User: A tryptophan marks the mostly helical site on this target, a barstar (barnase inhibitor) domain-containing protein from Streptosporangiales.

Target: MTAARPLPQWLTVSTGPAPAVIDGRACRTRAAFFEEAARVLRFPDYFGRNWDAFADSLSDATRAGTLTLVVEHAEDLLSAEPPEQFATLLSILAEAAHTGLTITLYADPDHEAPLRQRATEALT

Starting nanobody: QVKLQESGGGLVQPGESLTLSCAVSVRFFRFKDLGWYRQAPGKQREMVASINVIDITIYLDSVKGRFTVSRDNTKNTVKLQMNSLKPEDTAIYYCNARGYGGDGLEDYWGQGTQVTVSS

How do they meet?

Reply: All structures and binding changes here are computed predictions, not measurements. Nanobody numbering is sequential. In CDR1, Phe29 nestles against target Trp51, Asp52, Ala55, Thr88, Ser91 and Ile92, while binder Arg27 and Arg30 form salt bridges with target Asp56 and Asp52, respectively. CDR2 meets target Leu123, and CDR3 meets target Glu84. This design is our first reference, the running best against which mutants are compared.

User: What do F29Y, K32N, N52V and Y100K do together?

Reply: Predicted binding is greatly reduced, and the mutant cannot be placed reliably. The edits touch Phe29's packing, Tyr100's contact with target Glu84, and hydrogen bonds from binder Lys32 and Asn52 to the target backbone, so blame cannot be assigned.

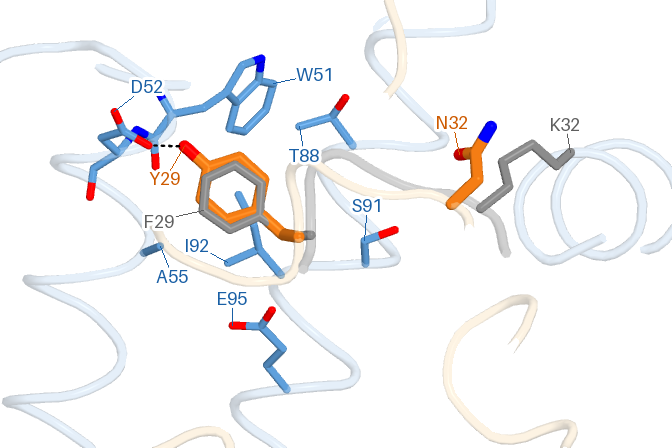
F29Y and K32N near target Trp51 and Ile92, with old side chains gray, new ones orange and target residues blue. These views use one predicted model apiece and draw its polar contacts as dashes; the discussion ignores those that don't recur across predictions.

User: And F29T with I54M?

Reply: They are expected to reduce affinity sharply, leaving no dependable pose. Small, polar threonine probably cannot replace the phenyl ring, though binder Ile54's contact with target Leu123 may also suffer.

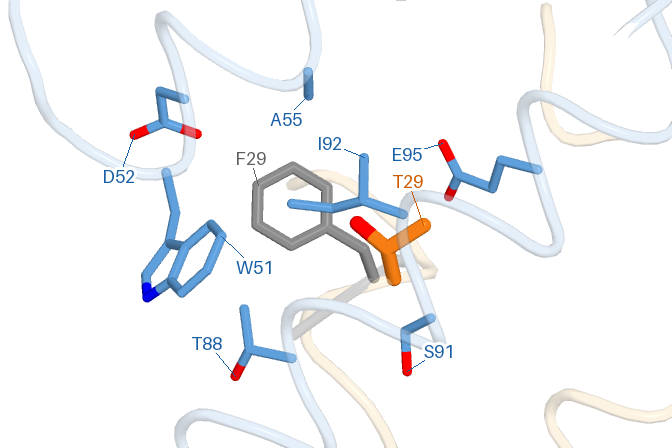
F29T overlaid on the reference pose, near target Trp51 and Ile92.

User: What about R30Y and Y100F?

Reply: Predicted binding is improved, making this the reference. Binder Tyr30 trades the salt bridge for a hydrogen bond to target Asp52 and lies against Trp51, Asp52 and Thr88. Binder Phe100 keeps target Glu84 and adds Ala87. This acidic area seems to welcome aromatic packing, though neither edit is tested alone.

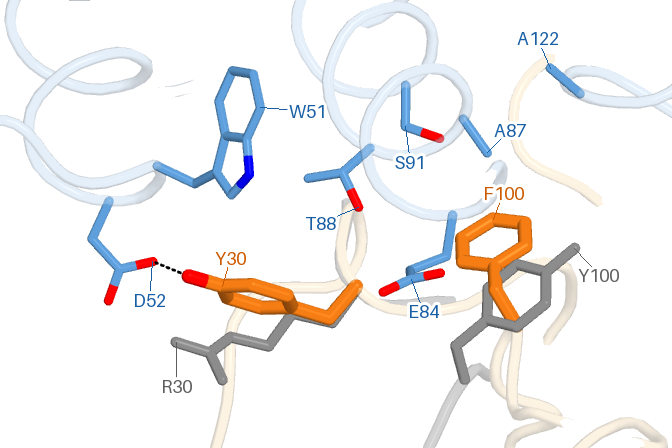
R30Y and Y100F with target Trp51, Asp52, Glu84 and Ala87.

User: How do V53W and D55R fare in CDR2?

Reply: They are predicted to weaken binding. Binder Val53 touches target Ser91 and Leu123; tryptophan adds Leu90, Ala94 and Ala122. Binder Asp55 only grazes target His98, whereas arginine hydrogen-bonds to it and forms a salt bridge with Glu95. These richer contacts do not explain the loss.

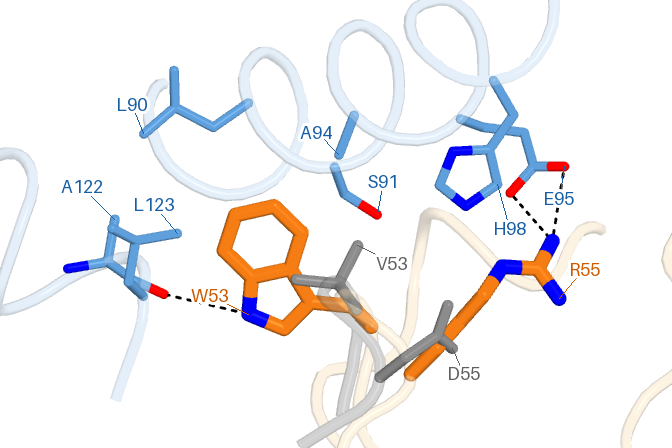
V53W and D55R with target Leu90, Glu95, His98 and Leu123.

User: What of F28L, L34V, V53F and L105D?

Reply: This mutant is expected to enhance affinity and becomes the reference. Binder Phe53 extends valine's reach to target Leu90, Ala94 and Ala122, a nonpolar patch suited to a ring. The other edited residues make no lasting contact, so V53F is the likeliest contributor, though unproven. Binder Phe29 also gains a backbone hydrogen bond to target Ser91, and binder Phe100 reaches target Thr88 and Ser91.

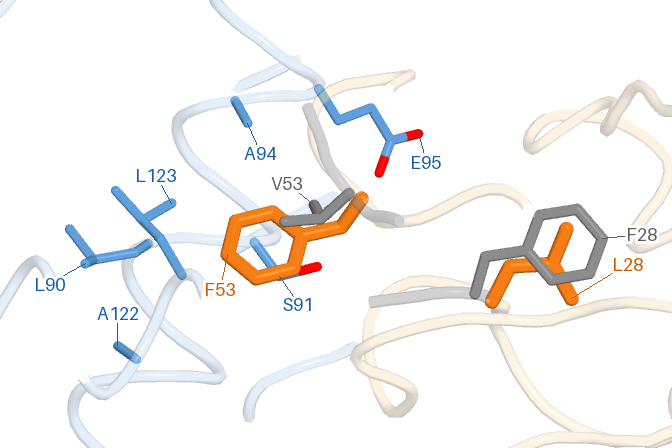
V53F and F28L with target Leu90, Ala94, Glu95 and Leu123.

User: And I56N with I58K?

Reply: Predicted binding is essentially unchanged, so the reference stays. Neither CDR2 position engages the target steadily, before or after.

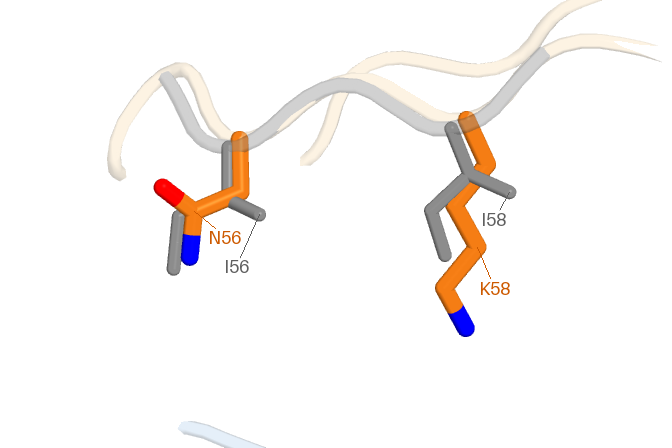
I56N and I58K, with no target residue close enough to draw.

User: Suppose the edits are F29Q, F31N, I54W and D55H?

Reply: They are predicted to be very harmful, and no trustworthy pose emerges. Polar glutamine plausibly suits Phe29's niche poorly, but binder Ile54's packing and Asp55's hydrogen bond to target His98 are also at stake.

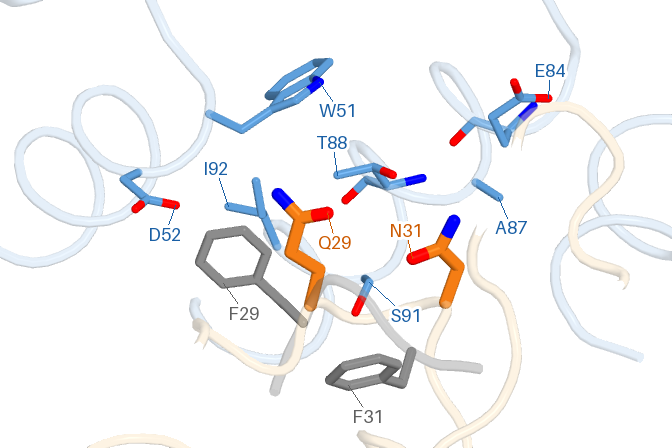
F29Q and F31N overlaid on the reference pose, near target Trp51 and Ser91.

User: What happens with F29A and N52K?

Reply: Predicted binding is steeply reduced. Binder Ala29 keeps the backbone hydrogen bond to target Ser91 but loses all the ring's packing. Binder position 52 only brushes the target either way, so the missing ring is the probable cause.

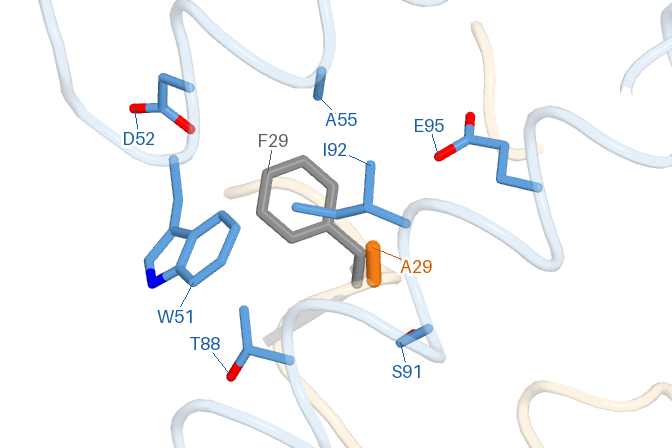
F29A with target Trp51, Ser91 and Ile92.

User: How about Y30G, F31L, D33S and I58K?

Reply: These are expected to reduce affinity greatly, with no reliable placement. Glycine removes binder Tyr30's ring from target Trp51 and Asp52 and may loosen CDR1, although the other edits could contribute.

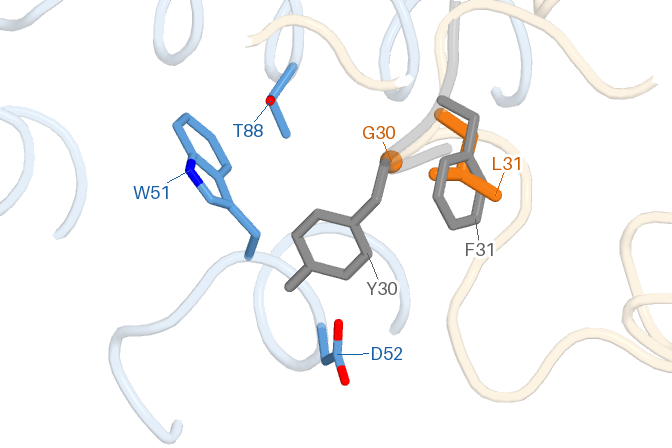
Y30G and F31L overlaid on the reference pose, near target Trp51, Asp52 and Thr88.

User: And F53S with G101L?

Reply: The pair is predicted to be harmful. Binder Ser53 retains only target Ser91, leaving the nonpolar patch that phenylalanine covers, which probably costs packing. Binder Leu101 finds no steady partner, and neighboring Phe100 loses target Thr88 and Ser91.

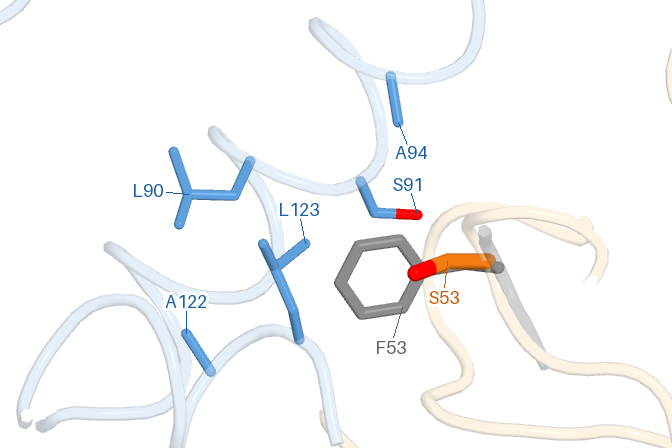
F53S with target Leu90, Ser91 and Leu123.

User: What do Y30F, I54L and F100E give?

Reply: They are predicted to weaken binding severely, and the pose is uncertain. Binder position 30 loses its hydroxyl, a likely partner for target Asp52, while glutamate replaces a packed ring and may repel target Glu84.

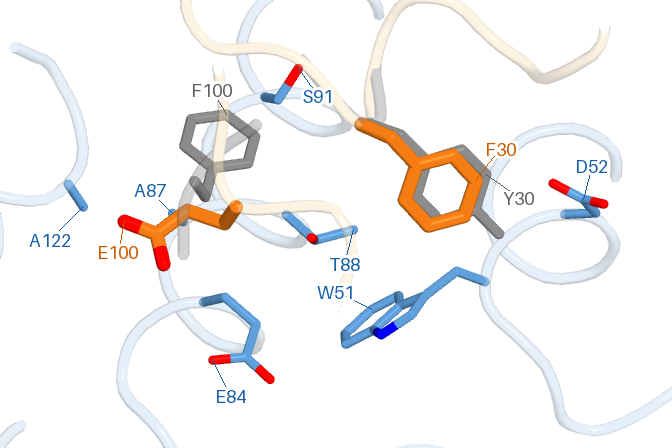
F100E and Y30F with target Trp51, Asp52 and Glu84.

User: What about Y30R, F31I, F53I and D103S?

Reply: Predicted binding is reduced. Binder Arg30 regains its salt bridge to target Asp52 but gives up tyrosine's packing, and binder Ile53 reaches only target Ser91 and Leu123. The other edited positions have little contact, so losing these two rings probably matters most.

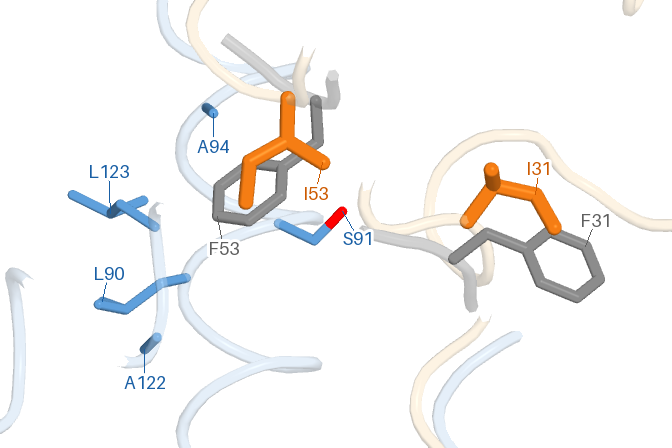
F53I and F31I with target Leu90, Ser91 and Leu123.

User: And F29W with F100Y?

Reply: This mutant is expected to reduce affinity drastically and has no convincing pose. Tyr100 is accommodated in the starting nanobody, so suspicion falls on tryptophan, perhaps too bulky for Phe29's niche.

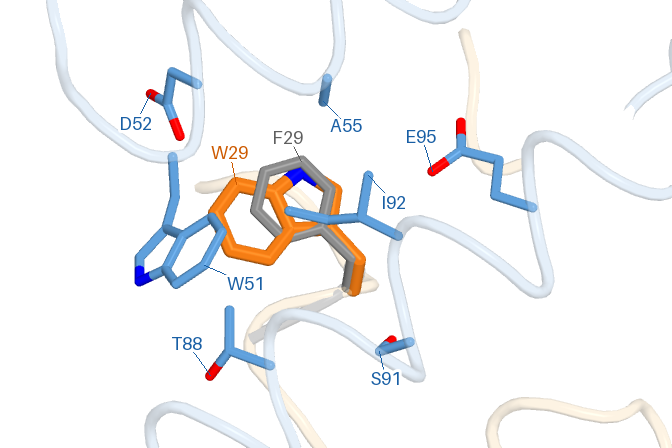
F29W overlaid on the reference pose, near target Trp51 and Ile92.

User: How do F29L, D55Y and F100V fare?

Reply: Predicted binding is much reduced, with the new contacts unresolved. Leucine and valine are hydrophobic but may not match the flat rings they replace, and binder Asp55's hydrogen bond to target His98 is also at risk.

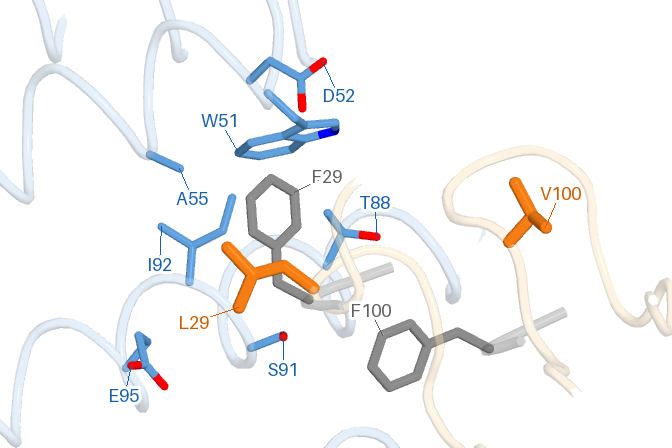
F29L and F100V with target Trp51, Thr88 and Ile92.

User: What about D33S, I56N and I58K?

Reply: Together they are predicted to strengthen binding, and this becomes the reference. Since I56N and I58K alone change little, D33S in CDR1 appears responsible, at least in their company. Contacts do not explain why: none of these positions touches the target steadily, and binder Phe100 loses target Thr88.

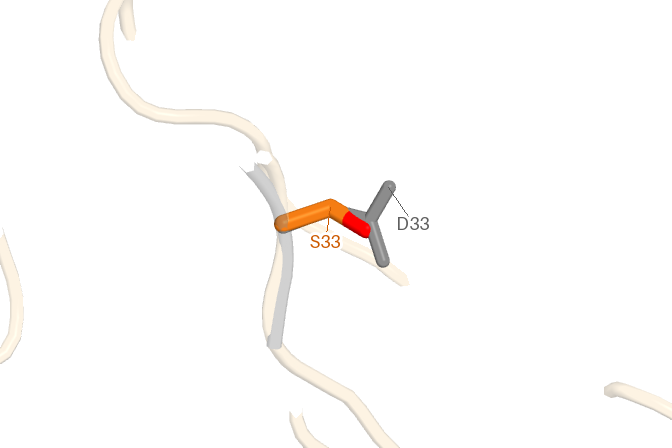
D33S, with no target residue close enough to draw.

User: And Y30K with K32L?

Reply: They are predicted to be highly harmful, leaving no credible pose. Lysine probably cannot reproduce binder Tyr30's packing against target Trp51, and leucine's side chain cannot make binder Lys32's hydrogen bond to the backbone of target Thr124.

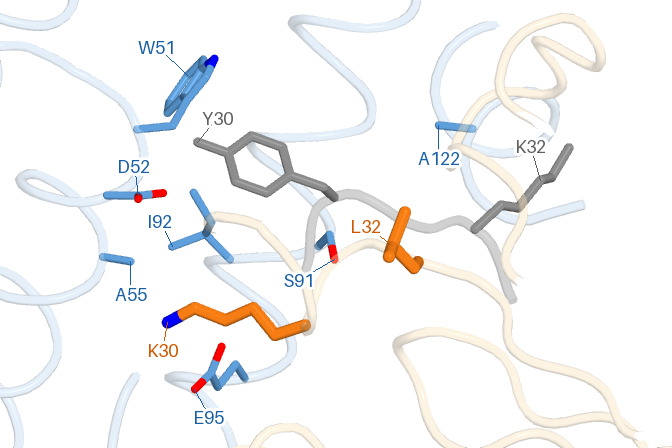
Y30K and K32L overlaid on the reference pose, near target Trp51 and Asp52.

User: What do F53M, F100M and G101F do?

Reply: They are expected to reduce affinity. Binder Met53 holds only target Ser91 and Leu123, and binder Met100 loses steady contact. Binder Phe101 newly meets target Ala87 and Thr88, apparently too little compensation.

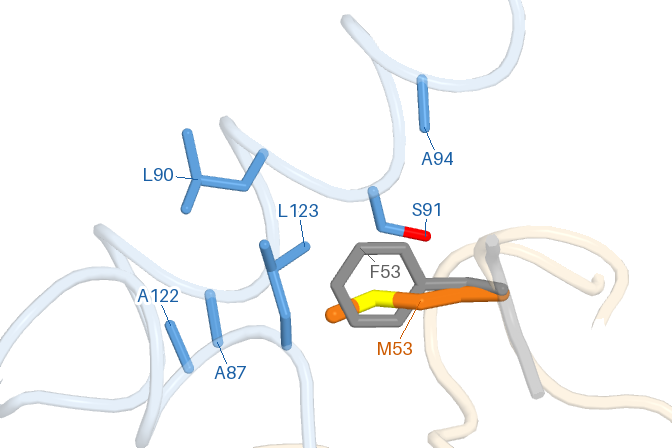
F53M with target Leu90, Ser91 and Leu123.

User: Which design is best overall?

Reply: The one carrying F28L, R30Y, D33S, L34V, V53F, I56N, I58K, Y100F and L105D: QVKLQESGGGLVQPGESLTLSCAVSVRLFYFKSVGWYRQAPGKQREMVASINFIDNTKYLDSVKGRFTVSRDNTKNTVKLQMNSLKPEDTAIYYCNARGFGGDGDEDYWGQGTQVTVSS

Its predicted binding is greatly improved over the start, with moderate confidence in the modelled interface.

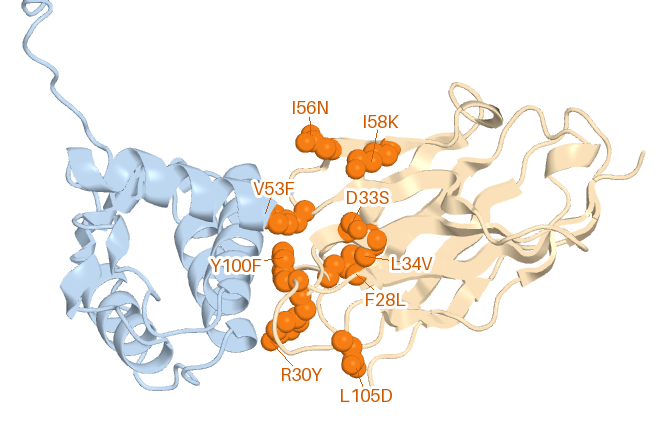
The whole final complex, target pale blue and binder pale orange, with side chains that differ from the start as orange spheres.

User: What does this target want from a binder?

Reply: The predictions favor aromatic rings at four binder positions: Phe29 against target Trp51 and Ile92, Tyr30 against target Trp51 with a hydrogen bond to Asp52, Phe53 across the target's Leu90 and Leu123 patch, and Phe100 beside target Glu84 and Ala87. Around them, the binder keeps Ile54 on target Leu123, plus polar links from its Arg27, Lys32 and Asp55 to target Asp56, Thr124 and His98, respectively. Ser33 seems to help indirectly.

Because edits come in groups, individual preferences remain inferences. Still, the predictions disfavor smaller or flexible replacements for these rings, an acid beside target Glu84, and the V53W and D55R pair despite its extra contacts. Above all, they favor keeping binder Phe29: every mutant that replaces it, even with another aromatic, is predicted to weaken binding greatly.